# Nanobody design against a RelE/ParE family toxin

The starting design is a nanobody that lies mainly along a C-terminal helix of its target, a bacterial RelE/ParE family toxin from a type II toxin-antitoxin system.

Starting nanobody: EVQLVESGGGLVEAGGSLRLSCVASGLTDSIHAMAWFRQVPGQEREFVSHILWYVPGTYYADSVKGRFTISRDNAKNAMYLQMNELKPDDTAVYYCAARTKPGGSFSSPSSYDFWGQGTQVTVSS

Target: MNERTIKIVLSDDAKNFIKIQPLKAQQKIVYNIKKVEGGVMDKELFKKLDDTDIWELRTLFNGICYRLLSFWDNDEGALVIVTHGIIKKTQKTPSKEIAKAEAIRTEYFNDKKEQIWQK

Predicted structure:
């Protein structure tokens, strides 16, 4: 039983990444996003990357590993911000992509802090 | 290195509108946020607005809030400033700026490491 609603917000880059995929891949990616929004926390769908604050939304379709990198905003309850998407060609998510997502997360929270501080 | 080119400035009567554009090129993957600043001769650069490059997040100086709208199109590496209800006090050179390293205040010019050459906006009464 899911006691809370998770909201997943896609960046423009993540939306664009999904849009350029084959239609059936788009459909499965969106289906899996909706499952996670409904509270399904299966590691095959949504997994925290070790030693990071970054989570992956994971979709396997026709042998292709789609990954949406994301992070939680716990100040907003159950909000997940998706930074960008990749096609994973190795067993590990490239460190460059994790660093990109972490830097985006840092700026996201810096912006929130500055707006609060100015009040 | 990131290069920034502004356009869209000009002369407009008070109450009019202008749309500024800033196109980024070079190592644009490193951009985390972009901003508009403006400067009147003899004064320091004044923060106008900023936008986060990859996730939602915008902020406006009080003097322009409700009249100006910042936006971006990442596919074109472009940022825009829609300026409505322009006043003579909005007359300035408008600069776009990009920051490629997290940290520092978004309203401080020192937090931005790449700058355009500026575009003049003149609002007549």
């Amino acid at each position: 039983m899911n006691e809370r609603t998770i909201k997943i917000v896609l960046s423009d880059d993540a939306k664009n990444f999904i849009k350029i995929q084959p239609l059936k891949a788009q459909q499965k990616i969106v289906y899996n996003i909706k499952k996670v929004e409904g509270g399904v926390m299966d590691k095959e769908l949504f997994k925290k990357l070790d030693d990071t604050d970054i989570w992956e939304l994971r979709t396997l379709f026709n042998g292709i590993c789609y990954r949406l990198l994301s992070f939680w905003d716990n100040d907003e309850g159950a909000l997940v911000i998706v930074t960008h998407g990749i096609i994973k060609k190795t067993q590990k998510t490239p460190s460059k992509e994790i660093a990109k997502a972490e830097a985006i997360r840092t700026e996201y929270f810096n912006d929130k802090k500055e707006q609060i501080w100015q009040k | 290195e990131v290069q920034l080119v502004e356009s869209g400035g000009g002369l407009v009567e008070a109450g009019g509108s202008l749309r500024l554009s800033c196109v980024a090129s070079g190592l644009t993957d490193s951009i985390h946020a972009m901003a508009w600043f403006r400067q009147v001769p003899g004064q320091e650069r004044e923060f106008v607005s900023h936008i986060l490059w990859y996730v939602p997040g915008t902020y406006y100086a009080d003097s322009v809030k409700g009249r100006f709208t910042i936006s971006r199109d990442n596919a074109k590496n472009a940022m825009y400033l829609q300026m409505n209800e322009l006043k003579p006090d909005d007359t300035a050179v408008y600069y776009c700026a990009a920051r490629t390293k997290p940290g520092g205040s978004f309203s401080s010019p020192s937090s931005y490491d790449f700058w355009g050459q500026g575009t003049q906006v003149t609002v007549s009464s």

Numbering is sequential along each chain, without an antibody scheme. In CDR1, His32 touches target Ala103 and Glu107. In CDR2, Tyr54 and Val55 meet target Ile104, His50 hydrogen-bonds to target Asp111, and Tyr59 lies against target Gln115 and Gln118. In CDR3, Arg99 forms a salt bridge with target Glu107, while Phe106 covers the helix from there to Glu114.

All structures and effects described here come from computation, not experiment. Each design is built from the baseline, the best design so far, and compared with it.

## 1. Y59E/S105M/F106I

Y59E/S105M/F106I underperforms the starting design by a wide margin in silico. The variant cannot be placed reliably, so its contacts are unknown. Previously, Tyr59 hydrogen-bonded to target Gln118, Ser105 did so to target Glu114, and the Phe106 ring covered the helix. Their shares of the loss cannot be separated.

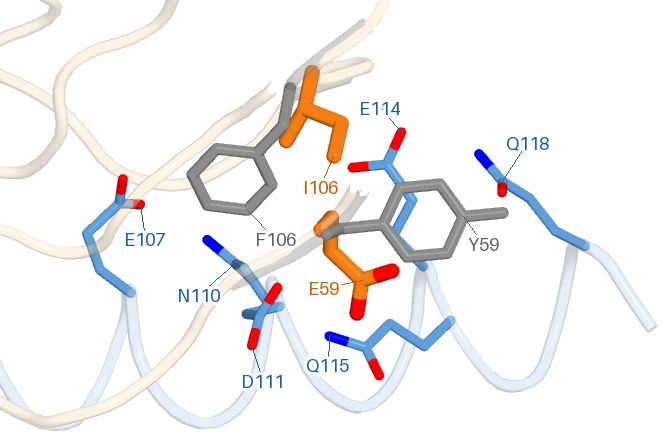
F106I and Y59E overlaid on the earlier pose, with old side chains gray, new ones orange, and target residues including Glu107, Glu114 and Gln118 blue. In every panel, a dashed line is a polar contact in that particular model; the text goes by what most predictions agree on, which may be fewer bonds.

## 2. Y59F

Y59F leaves predicted stability about the same and is not kept. The ring still rests on target Gln115 and Gln118 but loses its hydrogen bond to the latter, suggesting that the hydroxyl contributes little.

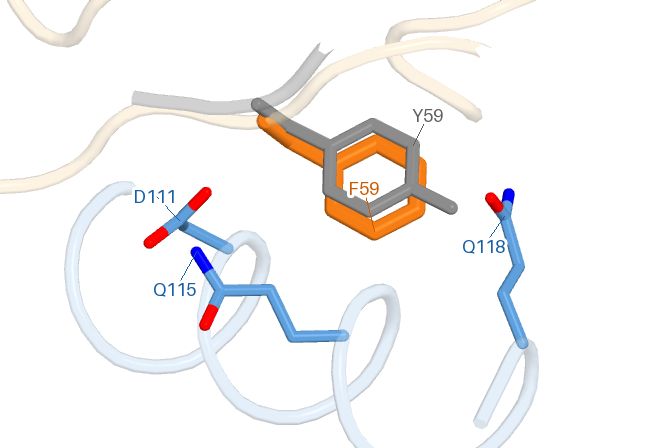
Y59F beside target Asp111, Gln115 and Gln118.

## 3. P102V

P102V is predicted to stabilize the complex and becomes the baseline. In CDR3, proline touched only target Glu107, whereas valine also reaches Ala103 and Thr106. Its compact branch probably suits their methyl groups, although binder His32 gives up its contact with target Ala103.

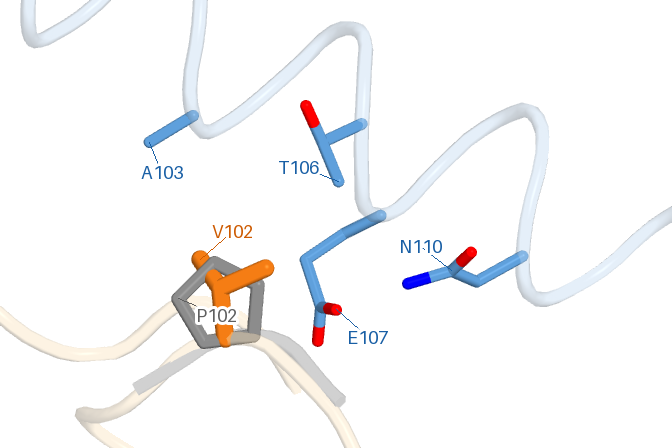
P102V with target Ala103, Thr106, Glu107 and Asn110.

## 4. H32Y/Y59F/S108D

H32Y/Y59F/S108D outperforms the baseline in silico, and all three mutations carry forward. Where His32 met only target Glu107, the larger Tyr32 also covers Ala103 and Ile104. Phe59 trades the hydrogen bond to target Gln118 for contact with Glu114, and binder position 108 makes no lasting contact before or after. Added nonpolar burial by Tyr32 is a plausible cause, but it is not isolated.

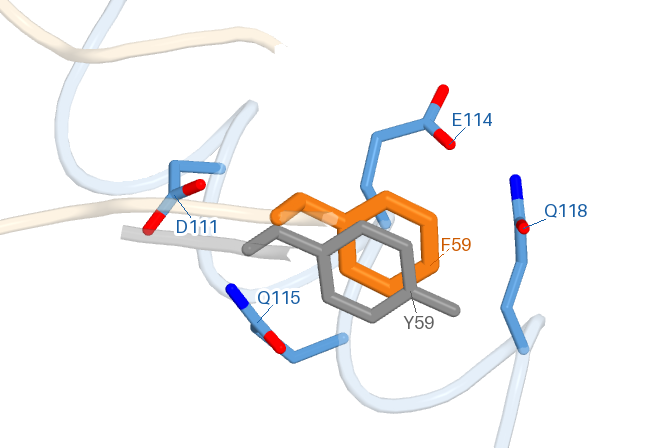
Y59F with target Asp111, Glu114, Gln115 and Gln118.

## 5. Y32N/G57H/F59Y

Y32N/G57H/F59Y is predicted to destabilize the complex strongly. His57 gains packing against target Tyr108 and Lys112 and a hydrogen bond to Asp111, while Tyr59 recovers its bond to target Gln118. However, the smaller Asn32 loses target Ala103 and Ile104, and binder Val55 loses target Ile81 and Ile104. The new contacts apparently cannot repay the lost hydrophobic packing.

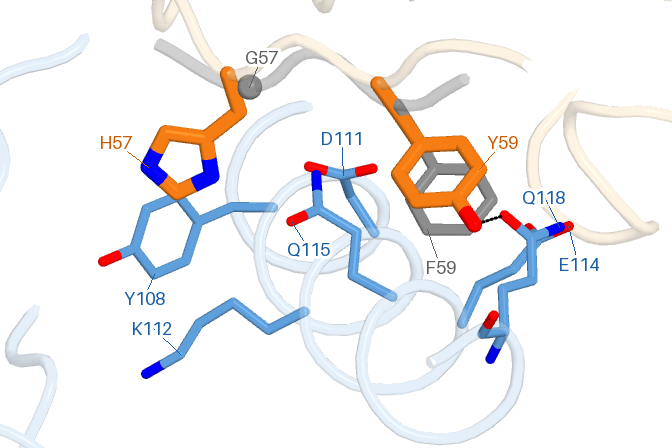
F59Y and G57H near target Tyr108, Asp111, Lys112 and Gln118.

## 6. W53R/V55L/S107Q

In silico, W53R/V55L/S107Q outperforms the baseline and replaces it. Leu55 keeps valine's contacts with target Ile81, Ile104 and Tyr108 and extends to Ser11 and Phe71, probably filling this largely hydrophobic pocket between helix and strands more completely. Binder position 53 has no persistent contact either way, and Gln107 only grazes the target. The gain comes despite losing the salt bridge from framework Arg72 to target Asp12.

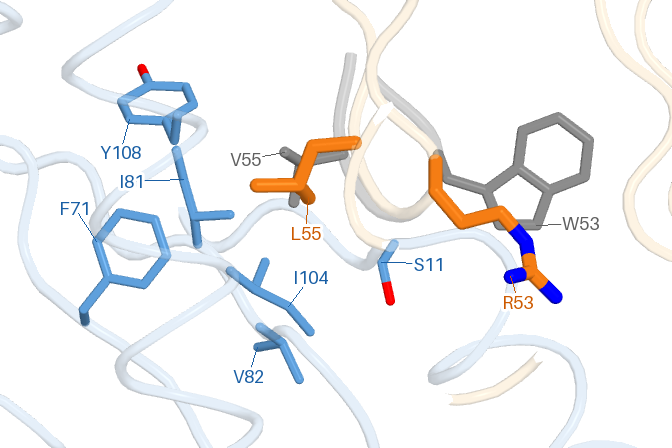
V55L and W53R with target Ser11, Phe71, Ile81, Ile104 and Tyr108.

## 7. P56F/V102Q/S105T

P56F/V102Q/S105T underperforms severely in silico. Phe56 reaches target Asp12, where proline only brushed Asp111. Gln102 adds hydrogen bonds to target Glu107 and the Ala103 backbone, while Thr105 touches target Glu114 without serine's hydrogen bond. That lost bond, or the cost of burying a polar glutamine, may outweigh the additions.

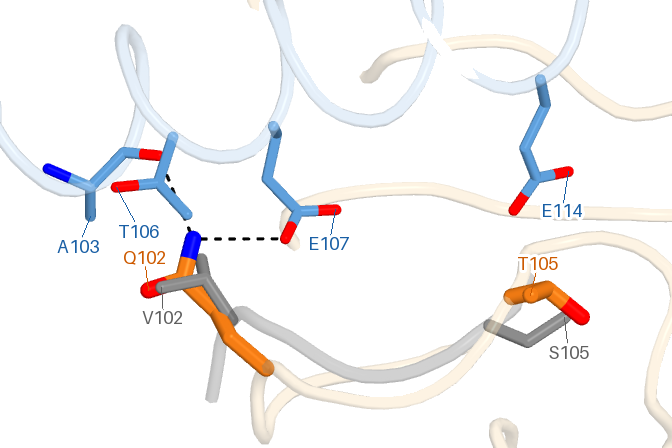
V102Q and S105T beside target Ala103, Thr106, Glu107 and Glu114.

## 8. L55I/T58H/G104A

L55I/T58H/G104A is predicted to destabilize the complex. Ile55, branched nearer the backbone than leucine, retains target Ile104 and Tyr108 but loses Ser11, Phe71 and Ile81. His58 and Ala104 add backbone hydrogen bonds to target Asp111 and Asn110, respectively, which seem insufficient to offset the emptier pocket.

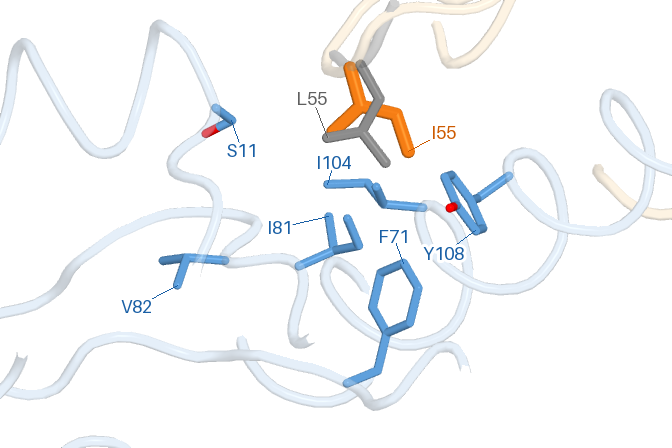
L55I among target Ser11, Phe71, Ile81, Ile104 and Tyr108.

## 9. L55V

On its own, the reversion L55V underperforms in silico. The shorter side chain withdraws from target Ser11, Phe71 and Ile81, and the restored salt bridge between binder Arg72 and target Asp12 does not compensate. This isolates a benefit of leucine, most likely its reach.

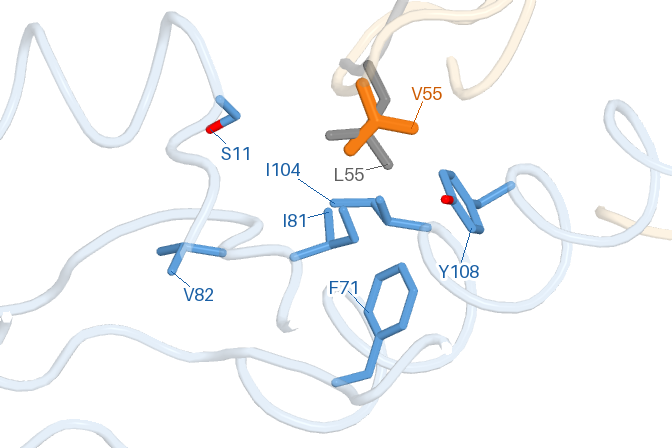
L55V among target Ser11, Phe71, Ile81, Ile104 and Tyr108.

## 10. P56I/F59I/G103T

A large destabilization is predicted for P56I/F59I/G103T. In the baseline, Pro56 and Gly103 skim the helix, and Phe59 rests on target Gln115 and Gln118. The variant has no dependable pose, so contacts cannot explain the result. Replacing proline and glycine may disturb the loop shapes.

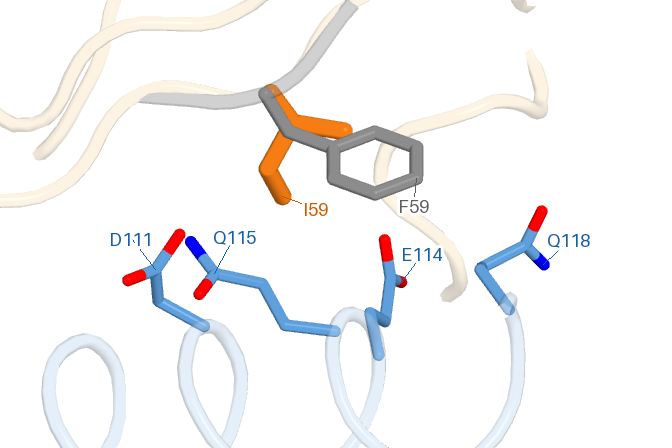
F59I overlaid on the earlier pose, near target Gln115 and Gln118.

## 11. F59Y/V102P/Q107S

F59Y/V102P/Q107S roughly matches the baseline in silico and is not adopted. Tyr59 again hydrogen-bonds to target Gln118, and Ser107 gives up only marginal contacts. Pro102 now meets target Ala103, Thr106 and Glu107 just as valine does, which may explain why it is tolerated in this background.

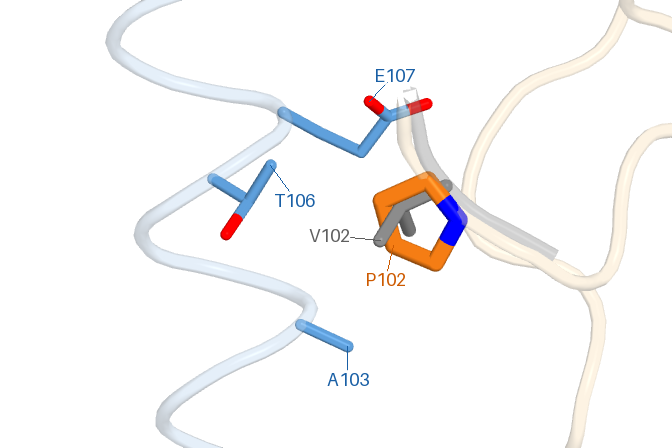
V102P against target Ala103, Thr106 and Glu107.

## 12. V102M

V102M alone is predicted to destabilize the complex greatly. Methionine touches the same target residues as valine, Ala103, Thr106 and Glu107, so the contacts do not account for the drop. A long, flexible side chain may fit poorly where compact ones suffice.

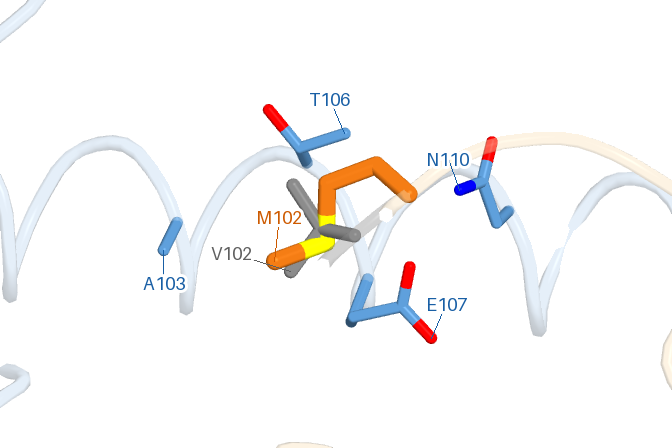
V102M against target Ala103, Thr106, Glu107 and Asn110.

## 13. Y32Q/L55Y/G57K

With Y32Q/L55Y/G57K, the design heavily underperforms in silico. Gln32 loses target Ile104. Tyr55 picks up target Val9 but leaves Ser11, Phe71 and Ile104, and Lys57, like glycine, hardly engages. Binder Arg53 and Arg72 gain salt bridges to target Asp13 and Asp12, yet the disrupted packing around target Ile104 probably matters more.

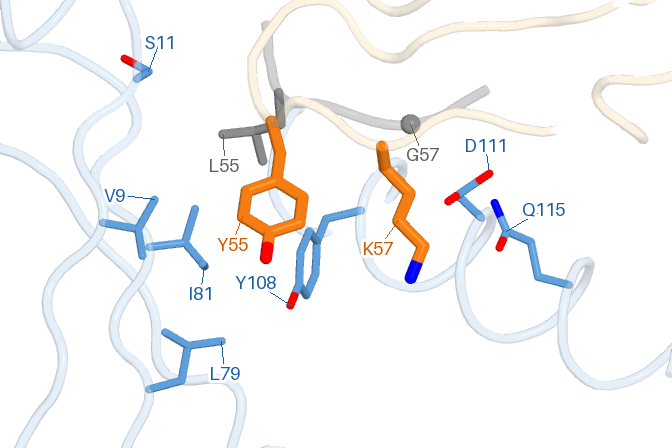
L55Y and G57K with target Val9, Ile81, Tyr108, Asp111 and Gln115.

## 14. Y54F/L55V/G104Y

Y54F/L55V/G104Y brings a sharp predicted destabilization. Phe54 loses target Lys100, and Val55 loses target Ser11 and Phe71. Tyr104 leans on target Asn110, which glycine only grazed, while binder Ser105 loses its hydrogen bond to target Glu114. L55V alone costs less, so the other mutations likely add to the damage.

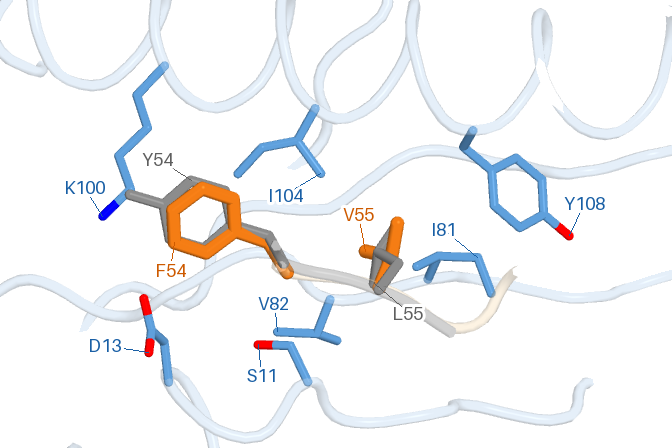
L55V and Y54F with target Asp13, Ile81, Lys100, Ile104 and Tyr108.

## 15. F59T

F59T is about neutral in silico, and the baseline stands. Threonine preserves the contacts with target Gln115 and Gln118 and adds Glu114. This polar end of the helix does not appear to require an aromatic partner.

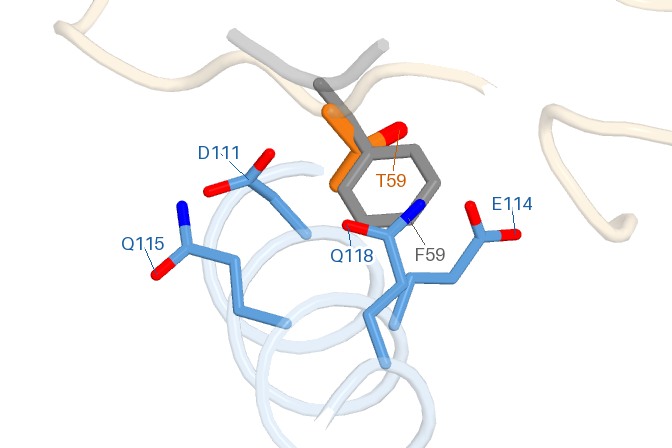
F59T near target Asp111, Glu114, Gln115 and Gln118.

## 16. Y32W/Y54F/F106Y

Y32W/Y54F/F106Y greatly underperforms in silico, with no trustworthy placement from which to read contacts. In the baseline, Tyr32 and Tyr54 both meet target Ile104, and Phe106 spans target Glu107, Asn110, Asp111 and Glu114. Aromatic character alone seems insufficient, though no single swap can be blamed.

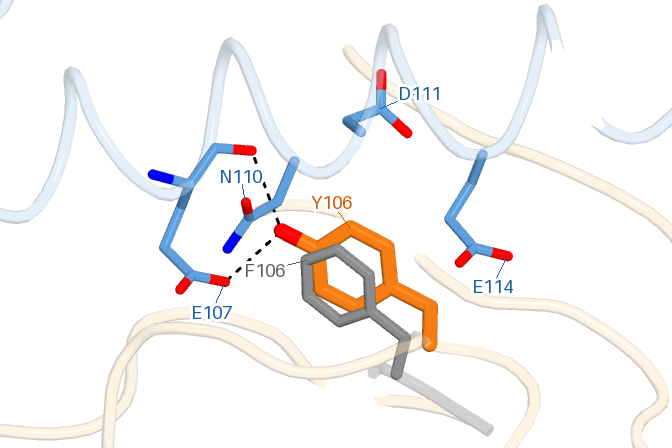
F106Y with target Glu107, Asn110, Asp111 and Glu114.

## 17. Q107R

Predicted stability is essentially unchanged by Q107R, which is not retained. Arginine turns a glancing contact with target Glu114 into a salt bridge, but binder Phe106 loses its backbone hydrogen bond to the same residue. The two changes may cancel.

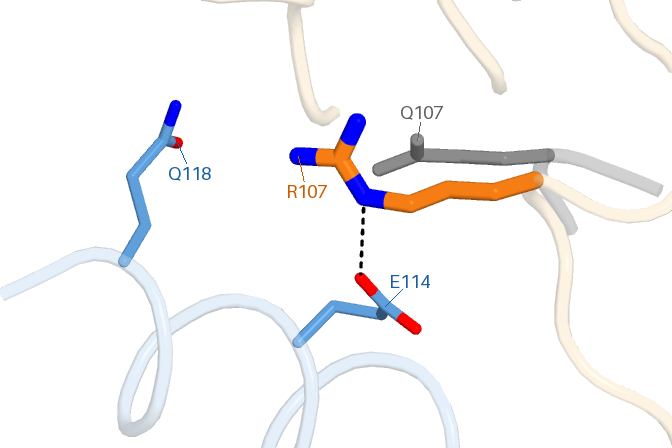
Q107R beside target Glu114 and Gln118.

## Final design

The best overall is design 6, which carries H32Y/W53R/V55L/Y59F/P102V/S107Q/S108D and far outperforms the starting nanobody in silico.

Final nanobody: EVQLVESGGGLVEAGGSLRLSCVASGLTDSIYAMAWFRQVPGQEREFVSHILRYLPGTFYADSVKGRFTISRDNAKNAMYLQMNELKPDDTAVYYCAARTKVGGSFQDPSSYDFWGQGTQVTVSS

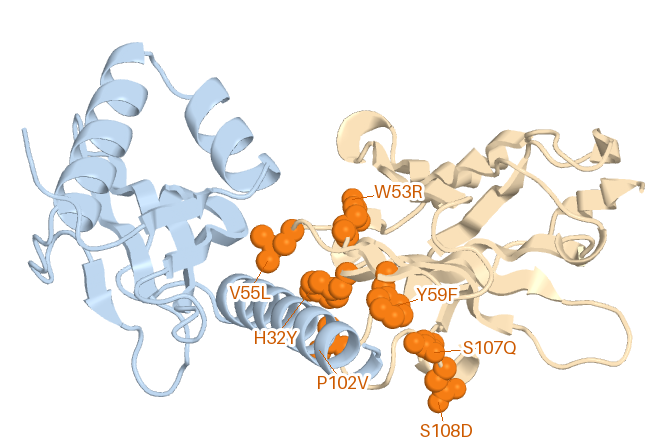
The final complex, with the target pale blue, the binder pale orange and side chains that differ from the start as orange spheres.

## What this target wants from a binder

The predictions favor well-fitted nonpolar packing. The clearest case is leucine at binder position 55, reaching into the pocket of target Phe71, Ile81, Ile104 and Tyr108. They also favor compact valine at binder position 102, with proline tolerated in one background. Tyrosine at position 32, covering target Ala103 and Ile104, looks useful, although it is only tested alongside other mutations.

The best model also keeps binder Leu52, Tyr54 and Phe106 against the helix, with His50, Arg99 and Ser105 as polar partners for target Asp111, Glu107 and Glu114, respectively. Binder position 59 accepts tyrosine, phenylalanine or threonine, and position 107 is similarly permissive.

The predictions argue against valine at binder position 55 and methionine at 102. Less directly, they disfavor isoleucine or tyrosine at 55, glutamine at 102 and amide side chains at 32. Extra hydrogen bonds or salt bridges are not expected to make up for lost hydrophobic packing.